Editing a nanobody against a DUF924 protein

The target was a DUF924 domain-containing protein from Gammaproteobacteria: MILLDQFTRNIHRNTPKSFAGDAQALALALQAVDSGADRQLPEVARVFMYLPLEHAEDPAMQQRSVAAFEALLESTTDAELRDYLAGTLDYAHRHQAVIARFCRFPHRNHILGRASTAEEAEYLAQPGSGF

The starting binder was this nanobody: QVQLQESGGGLVQAGGSLRLSCAASGTDFTIRLAGWYRQAPGKERELVASITSGDRTNYADSVKGRFTISRDNAKNTVYLQMNSLKPEDTAVYYCAVLIIDFDDGGQEYAYWGQGTQVTVSS

Structure prediction before any mutation:
């Protein structure tokens, strides 16, 4: 319960500076998952809680993200919510694939002032690139 | 950049009604999931209602049958209709949305409103 309140306070409000707070949000998400506190939350609240895992430029965190969204879908019985969560799990898989390929999210390079590699630039130039 | 504007809070007598609005503005986005959270003084923030992009709604047990979440996709606005209000519904209400940002490869981001006070007098 306290973890949910701290987690929601750490999600960035109305601003694109989410990257400055990502480590704090990630640590809180890991705490919730490792303790099992996330399983006491409604399904929708778990989606909000797991996003820091999905957004981490870290292969181990991407594995944690996919596992969390898989467990969420498996534990959900409402058919329409399962349909939504299947899409959410697909997004988690797509994020994992990008990190497996580049070790980072190339779409962030411009925002973060990072030079793209030639392979990343080719990826970004493709129609329909991204998730 | 997406911005959220909450409105519709205020003071109401027990048994009364309020309608909260959460309008999202910005460019090139889609709302995938929206929810209303509330936080009473000294209490943890709790999810009250949620709605998916497929219009699936879910409610906390404490508000079922009294509150209705809805959305208007043309206006990018999410509503919480609160009927039969009780003193224990007194809280700051926060809109939360998951937004697909097409400028960032279609990643989902969570955005939170500033909160709007709802006070229910007995």
């Amino acid at each position: 319960m306290i973890l949910l309140d701290q987690f929601t306070r750490n999600i960035h409000r109305n601003t694109p500076k989410s990257f400055a707070g990502d480590a704090q949000a990630l640590a809180l998400a890991l705490q919730a998952v490792d303790s099992g506190a996330d399983r006491q939350l409604p399904e929708v609240a778990r989606v909000f809680m797991y996003l820091p895992l999905e957004h981490a430029e870290d292969p181990a965190m991407q594995q944690r993200s996919v596992a969390a969204f898989e467990a969420l879908l498996e534990s959900t019985t409402d058919a329409e919510l399962r349909d939504y969560l299947a899409g959410t799990l697909d997004y988690a898989h797509r994020h994992q694939a990008v990190i497996a390929r580049f070790c980072r999210f190339p779409h962030r390079n411009h925002i973060l002032g990072r030079a793209s590699t030639a392979e990343e630039a080719e990826y970004l130039a493709q129609p329909g690139s991204g998730f | 950049q997406v911005q959220l504007q909450e409105s519709g809070g205020g003071l109401v007598q027990a048994g009364g009604s309020l309608r909260l609005s959460c309008a999202a503005s910005g460019t090139d986005f889609t709302i995938r999931l929206a929810g209303w959270y509330r936080q009473a003084p000294g209490k943890e923030r709790e999810l009250v209602a949620s709605i998916t992009s497929g219009d699936r709604t879910n409610y906390a047990d404490s508000v079922k049958g009294r509150f209705t979440i809805s959305r208007d996709n043309a206006k990018n606005t999410v509503y919480l209709q609160m009927n039969s209000l009780k003193p224990e519904d007194t809280a700051v209400y926060y809109c939360a949305v998951l937004i697909i940002d097409f400028d960032d490869g279609g990643q989902e981001y969570a955005y939170w409103g500033q909160g709007t006070q709802v006070t229910v007098s007995s």

The site was mostly helical. Target Val44, Val47, Phe48 and Tyr84 formed a hydrophobic patch under the nanobody's first two binding loops, CDR1 and CDR2, and part of the third. That loop, CDR3, also reached target His55, Tyr91 and Phe131, while the framework met the target's N-terminal end. Numbering runs sequentially along each chain, without an antibody scheme.

All structures and outcomes here were computed, and none was tested experimentally. Each variant was built from the best design so far, its parent, and compared with it.

The first variant changed glycine 105 to leucine and glutamine 107 to tryptophan in CDR3, and was predicted to bind worse than the parent. Both original residues had met target Phe131, the glycine through a backbone hydrogen bond. The variant could not be placed reliably, though two large hydrophobic groups may have suited the nearby histidines poorly.

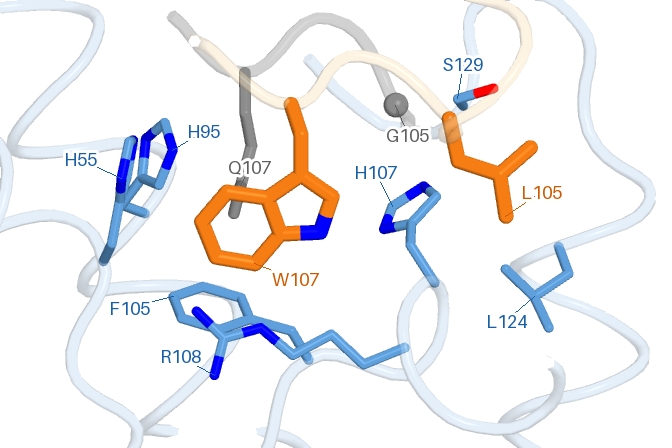
Glycine 105 to leucine and glutamine 107 to tryptophan near target His95 and His107, with old side chains gray, new ones orange and target residues blue. Dashes in these pictures mark polar contacts in a single prediction; the description keeps to bonds found in a majority of the models.

With serine 50 to alanine in CDR2 and leucine 98 to phenylalanine in CDR3, predicted binding was impaired. The serine had rested against target Val44 and the leucine against Phe48. Both replacements were hydrophobic, like the patch, but the pose became uncertain and neither could be blamed individually.

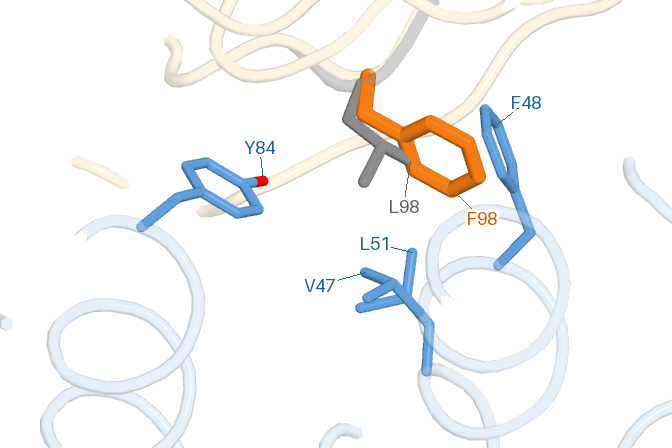
Leucine 98 to phenylalanine, overlaid on the parent's pose near target Phe48 and Leu51.

Under serine 50 to methionine and serine 53 to threonine, both in CDR2, the modelled interface became weaker. Ser53 had only grazed target Tyr84. Methionine might have crowded Val44, but no dependable pose emerged to show it.

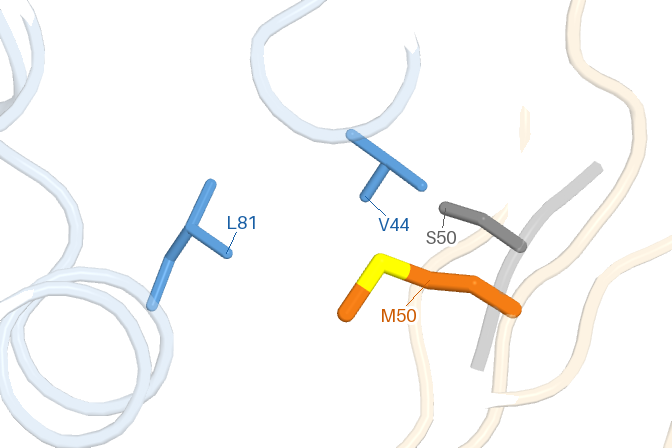
Serine 50 to methionine beside target Val44 and Leu81.

Changing aspartate 104 to proline in CDR3 gave what seemed, in the model, a much weaker binder with no settled position. The aspartate had merely brushed target His107 and Ile111, so lost contacts explained little. Proline restricts the backbone and may have distorted the loop.

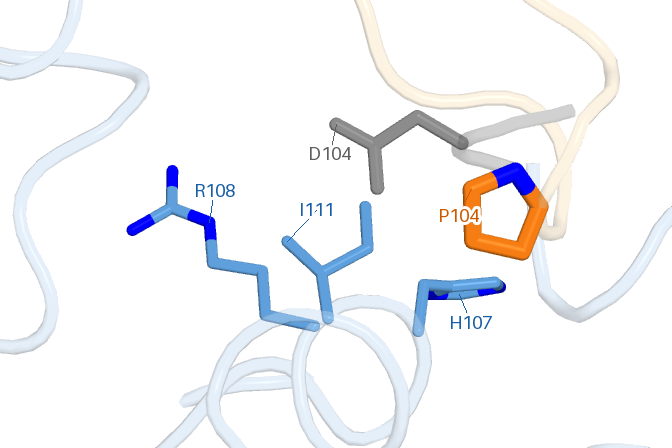
Aspartate 104 to proline near target His107, Arg108 and Ile111.

The variant with serine 53 to glycine and leucine 98 to phenylalanine was expected to bind far less tightly than the parent. Its placement was again unreliable. An aromatic ring may fit badly where leucine met target Phe48, although glycine could also have loosened CDR2.

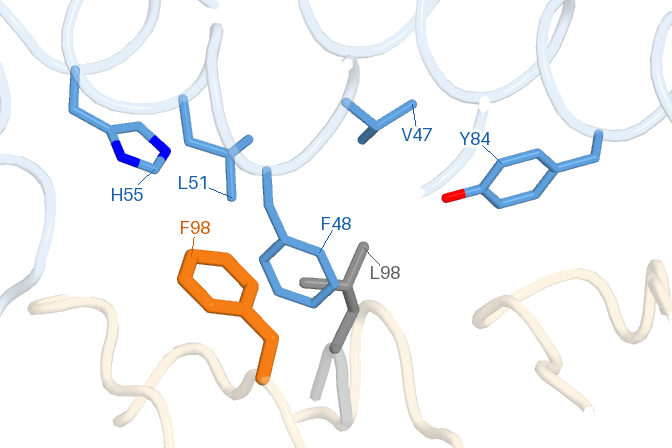
Leucine 98 to phenylalanine among target Val47, Phe48, Leu51 and Tyr84.

Asparagine 58 to tyrosine in CDR2, with valine 97 to isoleucine in CDR3, made a much weaker predicted binder. The original residues had made only glancing contact with target Leu81 and Phe48, respectively. Both grew larger, but with the pose in doubt, the cause stayed unclear.

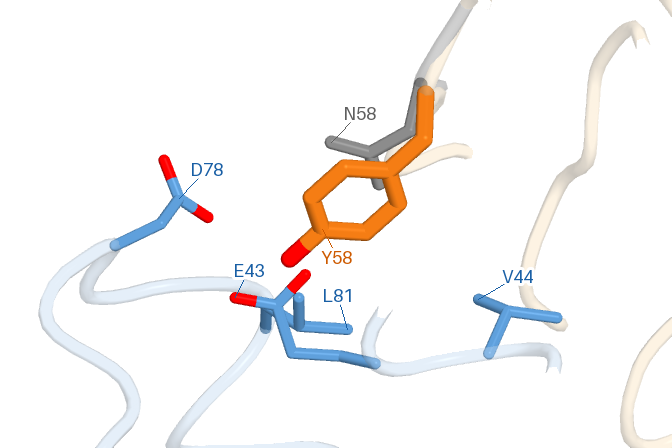
Asparagine 58 to tyrosine, overlaid on the parent's pose near target Val44 and Leu81.

Leucine 33 to tyrosine in CDR1, paired with serine 53 to arginine, was predicted to bind far worse. Leu33 had nestled among target Val44, Val47, Phe48 and Tyr84. A rigid ring with a polar tip might not fit there, but the complex was uncertain and the arginine could also have contributed.

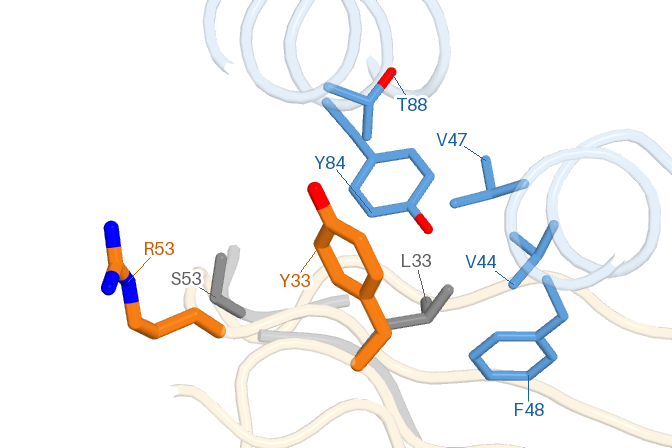
Leucine 33 to tyrosine and serine 53 to arginine near target Val44, Phe48 and Tyr84.

With arginine 32 to tyrosine alone, in CDR1, computed binding was severely impaired. Arginine had lain against target Tyr84, and its replacement left no trustworthy pose. The position may need arginine's flexible reach and hydrogen-bonding tip.

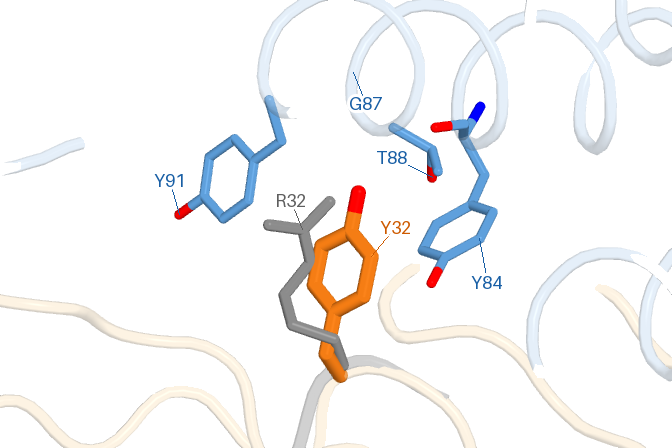
Arginine 32 to tyrosine, overlaid on the parent's pose near target Tyr84 and Thr88.

Under arginine 56 to glycine in CDR2 and glutamine 107 to aspartate, the modelled interface became stronger. Position 56 gave up a salt bridge with target Asp78 and most of its contact with Glu80. The binder's new Asp107 kept the Phe131 contact, hydrogen-bonded to target His95 and His107, and formed a salt bridge with target Arg108. Elsewhere, binder Arg45 and Thr52 gained hydrogen bonds and Trp112 reached target Phe48. A carboxylate plausibly suited the histidine-rich pocket, though the edits were not separated. Both were carried forward.

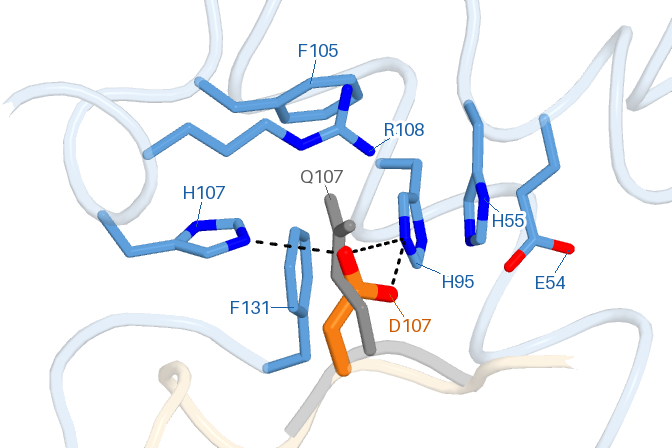
Glutamine 107 to aspartate among target His95, His107 and Arg108.

Glycine 56 to serine with glycine 105 to histidine gave an apparently stronger binder in the model. Serine restored packing against target Glu80, although binder Thr52 lost its hydrogen bond there. Histidine kept the backbone bond to target Phe131 and added packing against His107 and Leu124, probably using surface that glycine had left bare. This pair became part of the parent.

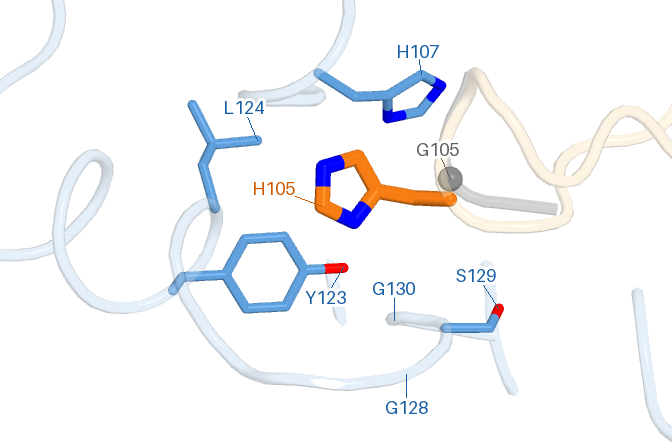
Glycine 105 to histidine beside target His107, Leu124 and Ser129.

The variant with leucine 33 to valine and aspartate 104 to asparagine was expected to bind much less tightly, and its position was unresolved. Shorter valine may have underfilled the hydrophobic patch. Asparagine also removed a charge near target His107, so either edit could have mattered.

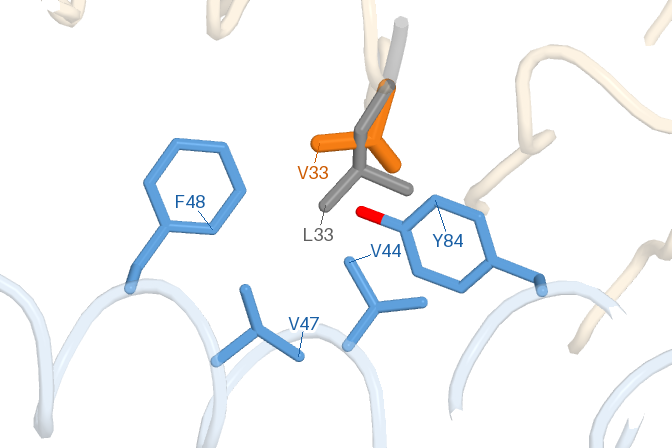
Leucine 33 to valine facing target Val44, Val47, Phe48 and Tyr84.

Leucine 98 to isoleucine, on its own, produced the stronger predicted binder. Isoleucine kept the contact with target Phe48 but lost one the leucine had made with Leu51, while binder Arg32 gained a hydrogen bond to the backbone of target Tyr84. The altered branching may have let neighboring loops settle better. The edit was kept.

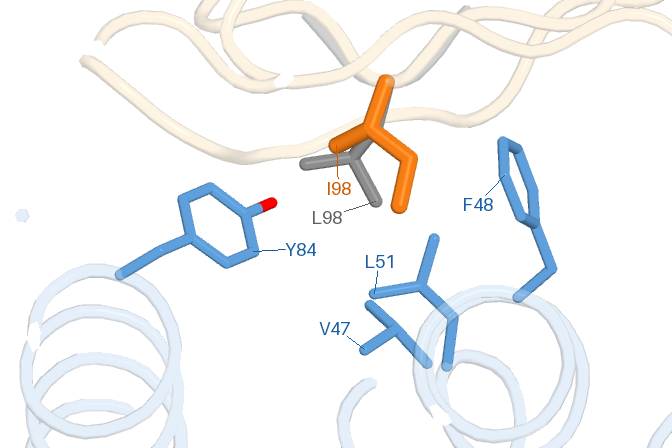
Leucine 98 to isoleucine near target Val47, Phe48 and Leu51.

Returning histidine 105 to glycine while changing aspartate 107 to histidine was predicted to worsen binding. Glycine retained the backbone bond to target Phe131 but lost the packing against His107, Leu124 and Ser129. The new histidine bonded to target His95 but not to target His107, and binder Arg32 lost its bond to the Tyr84 backbone. Added packing against target Phe105, Val47 and Leu51 apparently did not compensate.

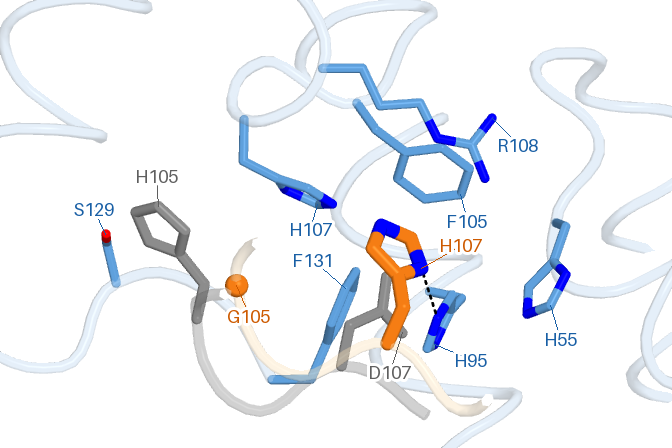
Aspartate 107 to histidine and histidine 105 to glycine near target His95, His107 and Phe131.

With arginine 32 to glutamate and isoleucine 98 to tryptophan, modelled binding was badly impaired, leaving no credible pose. Arginine had been hydrogen-bonding to target Tyr84 and Thr88. Glutamate reversed the charge and shortened the reach, while tryptophan may have been too bulky beside target Phe48.

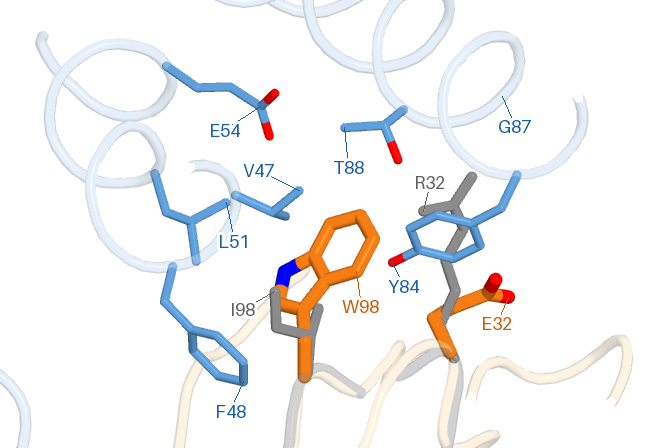
Isoleucine 98 to tryptophan and arginine 32 to glutamate, overlaid on the parent's pose near target Phe48 and Tyr84.

Under aspartate 107 to valine alone, the computed interface became far weaker. Valine still packed against target His107 and Phe131 but could not hydrogen-bond to either histidine. Binder Gly106 also lost its bond to target Tyr91, and Tyr109 its contact with His55. Aspartate's bonds seemed to anchor the loop, outweighing any repulsion from nearby target Glu54.

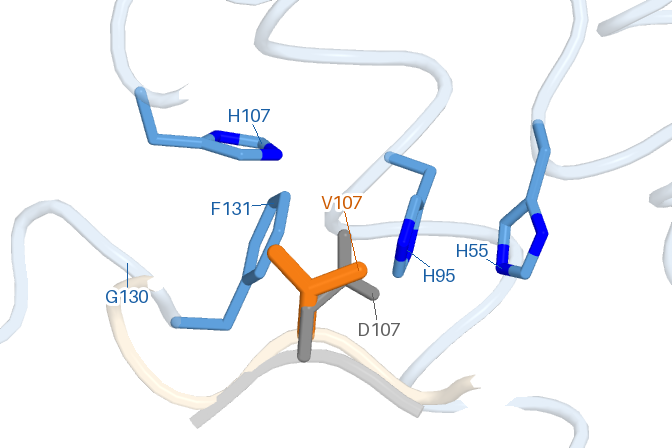
Aspartate 107 to valine beside target His95, His107 and Phe131.

Arginine 32 to isoleucine, with tyrosine 109 to tryptophan in CDR3, appeared in the model to be a much weaker binder. Isoleucine could not supply arginine's hydrogen bonds, and tryptophan enlarged the ring that had rested on target His55. The pose was too uncertain to tell their effects apart.

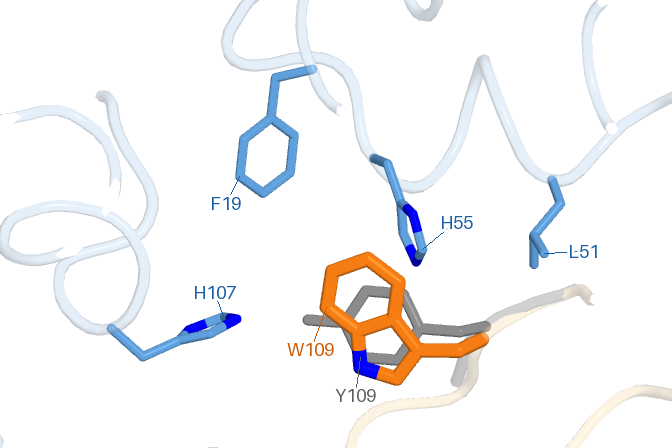
Tyrosine 109 to tryptophan, overlaid on the parent's pose near target Leu51 and His55.

The best design overall carried Ser56, Ile98, His105 and Asp107. It had a confidently modelled interface and was predicted to bind far better than the start: QVQLQESGGGLVQAGGSLRLSCAASGTDFTIRLAGWYRQAPGKERELVASITSGDSTNYADSVKGRFTISRDNAKNTVYLQMNSLKPEDTAVYYCAVIIIDFDDHGDEYAYWGQGTQVTVSS

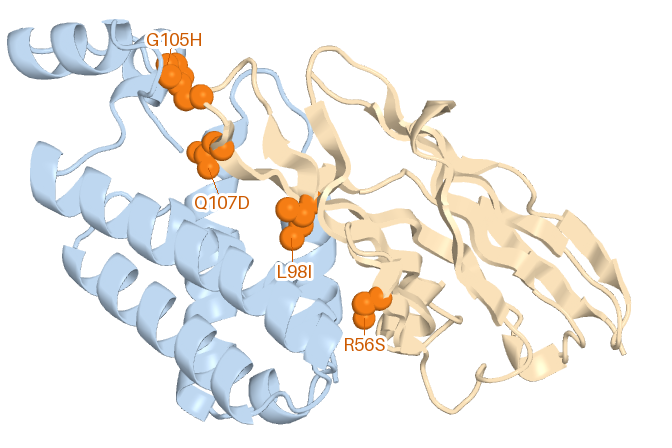
The final complex, with the target pale blue, the binder pale orange and side chains that differ from the start as orange spheres.

For this target, the predictions favored medium-sized aliphatic side chains on the patch around Phe48: leucine at binder position 33 and isoleucine at 98. They favored arginine at 32, bonding to target Tyr84 and Thr88, and a short acid at 107, bonding to target His95 and His107. Histidine at 105 and serine at 56 helped as a pair. Framework contacts with target Asp5, Thr8 and His12 completed the interface but were never edited.

The clearest things to avoid, from single edits, were tyrosine at 32, proline at 104 and valine at 107. Aromatic rings at 33 or 98 also looked unfavorable in the predictions, though they were only tried alongside other edits.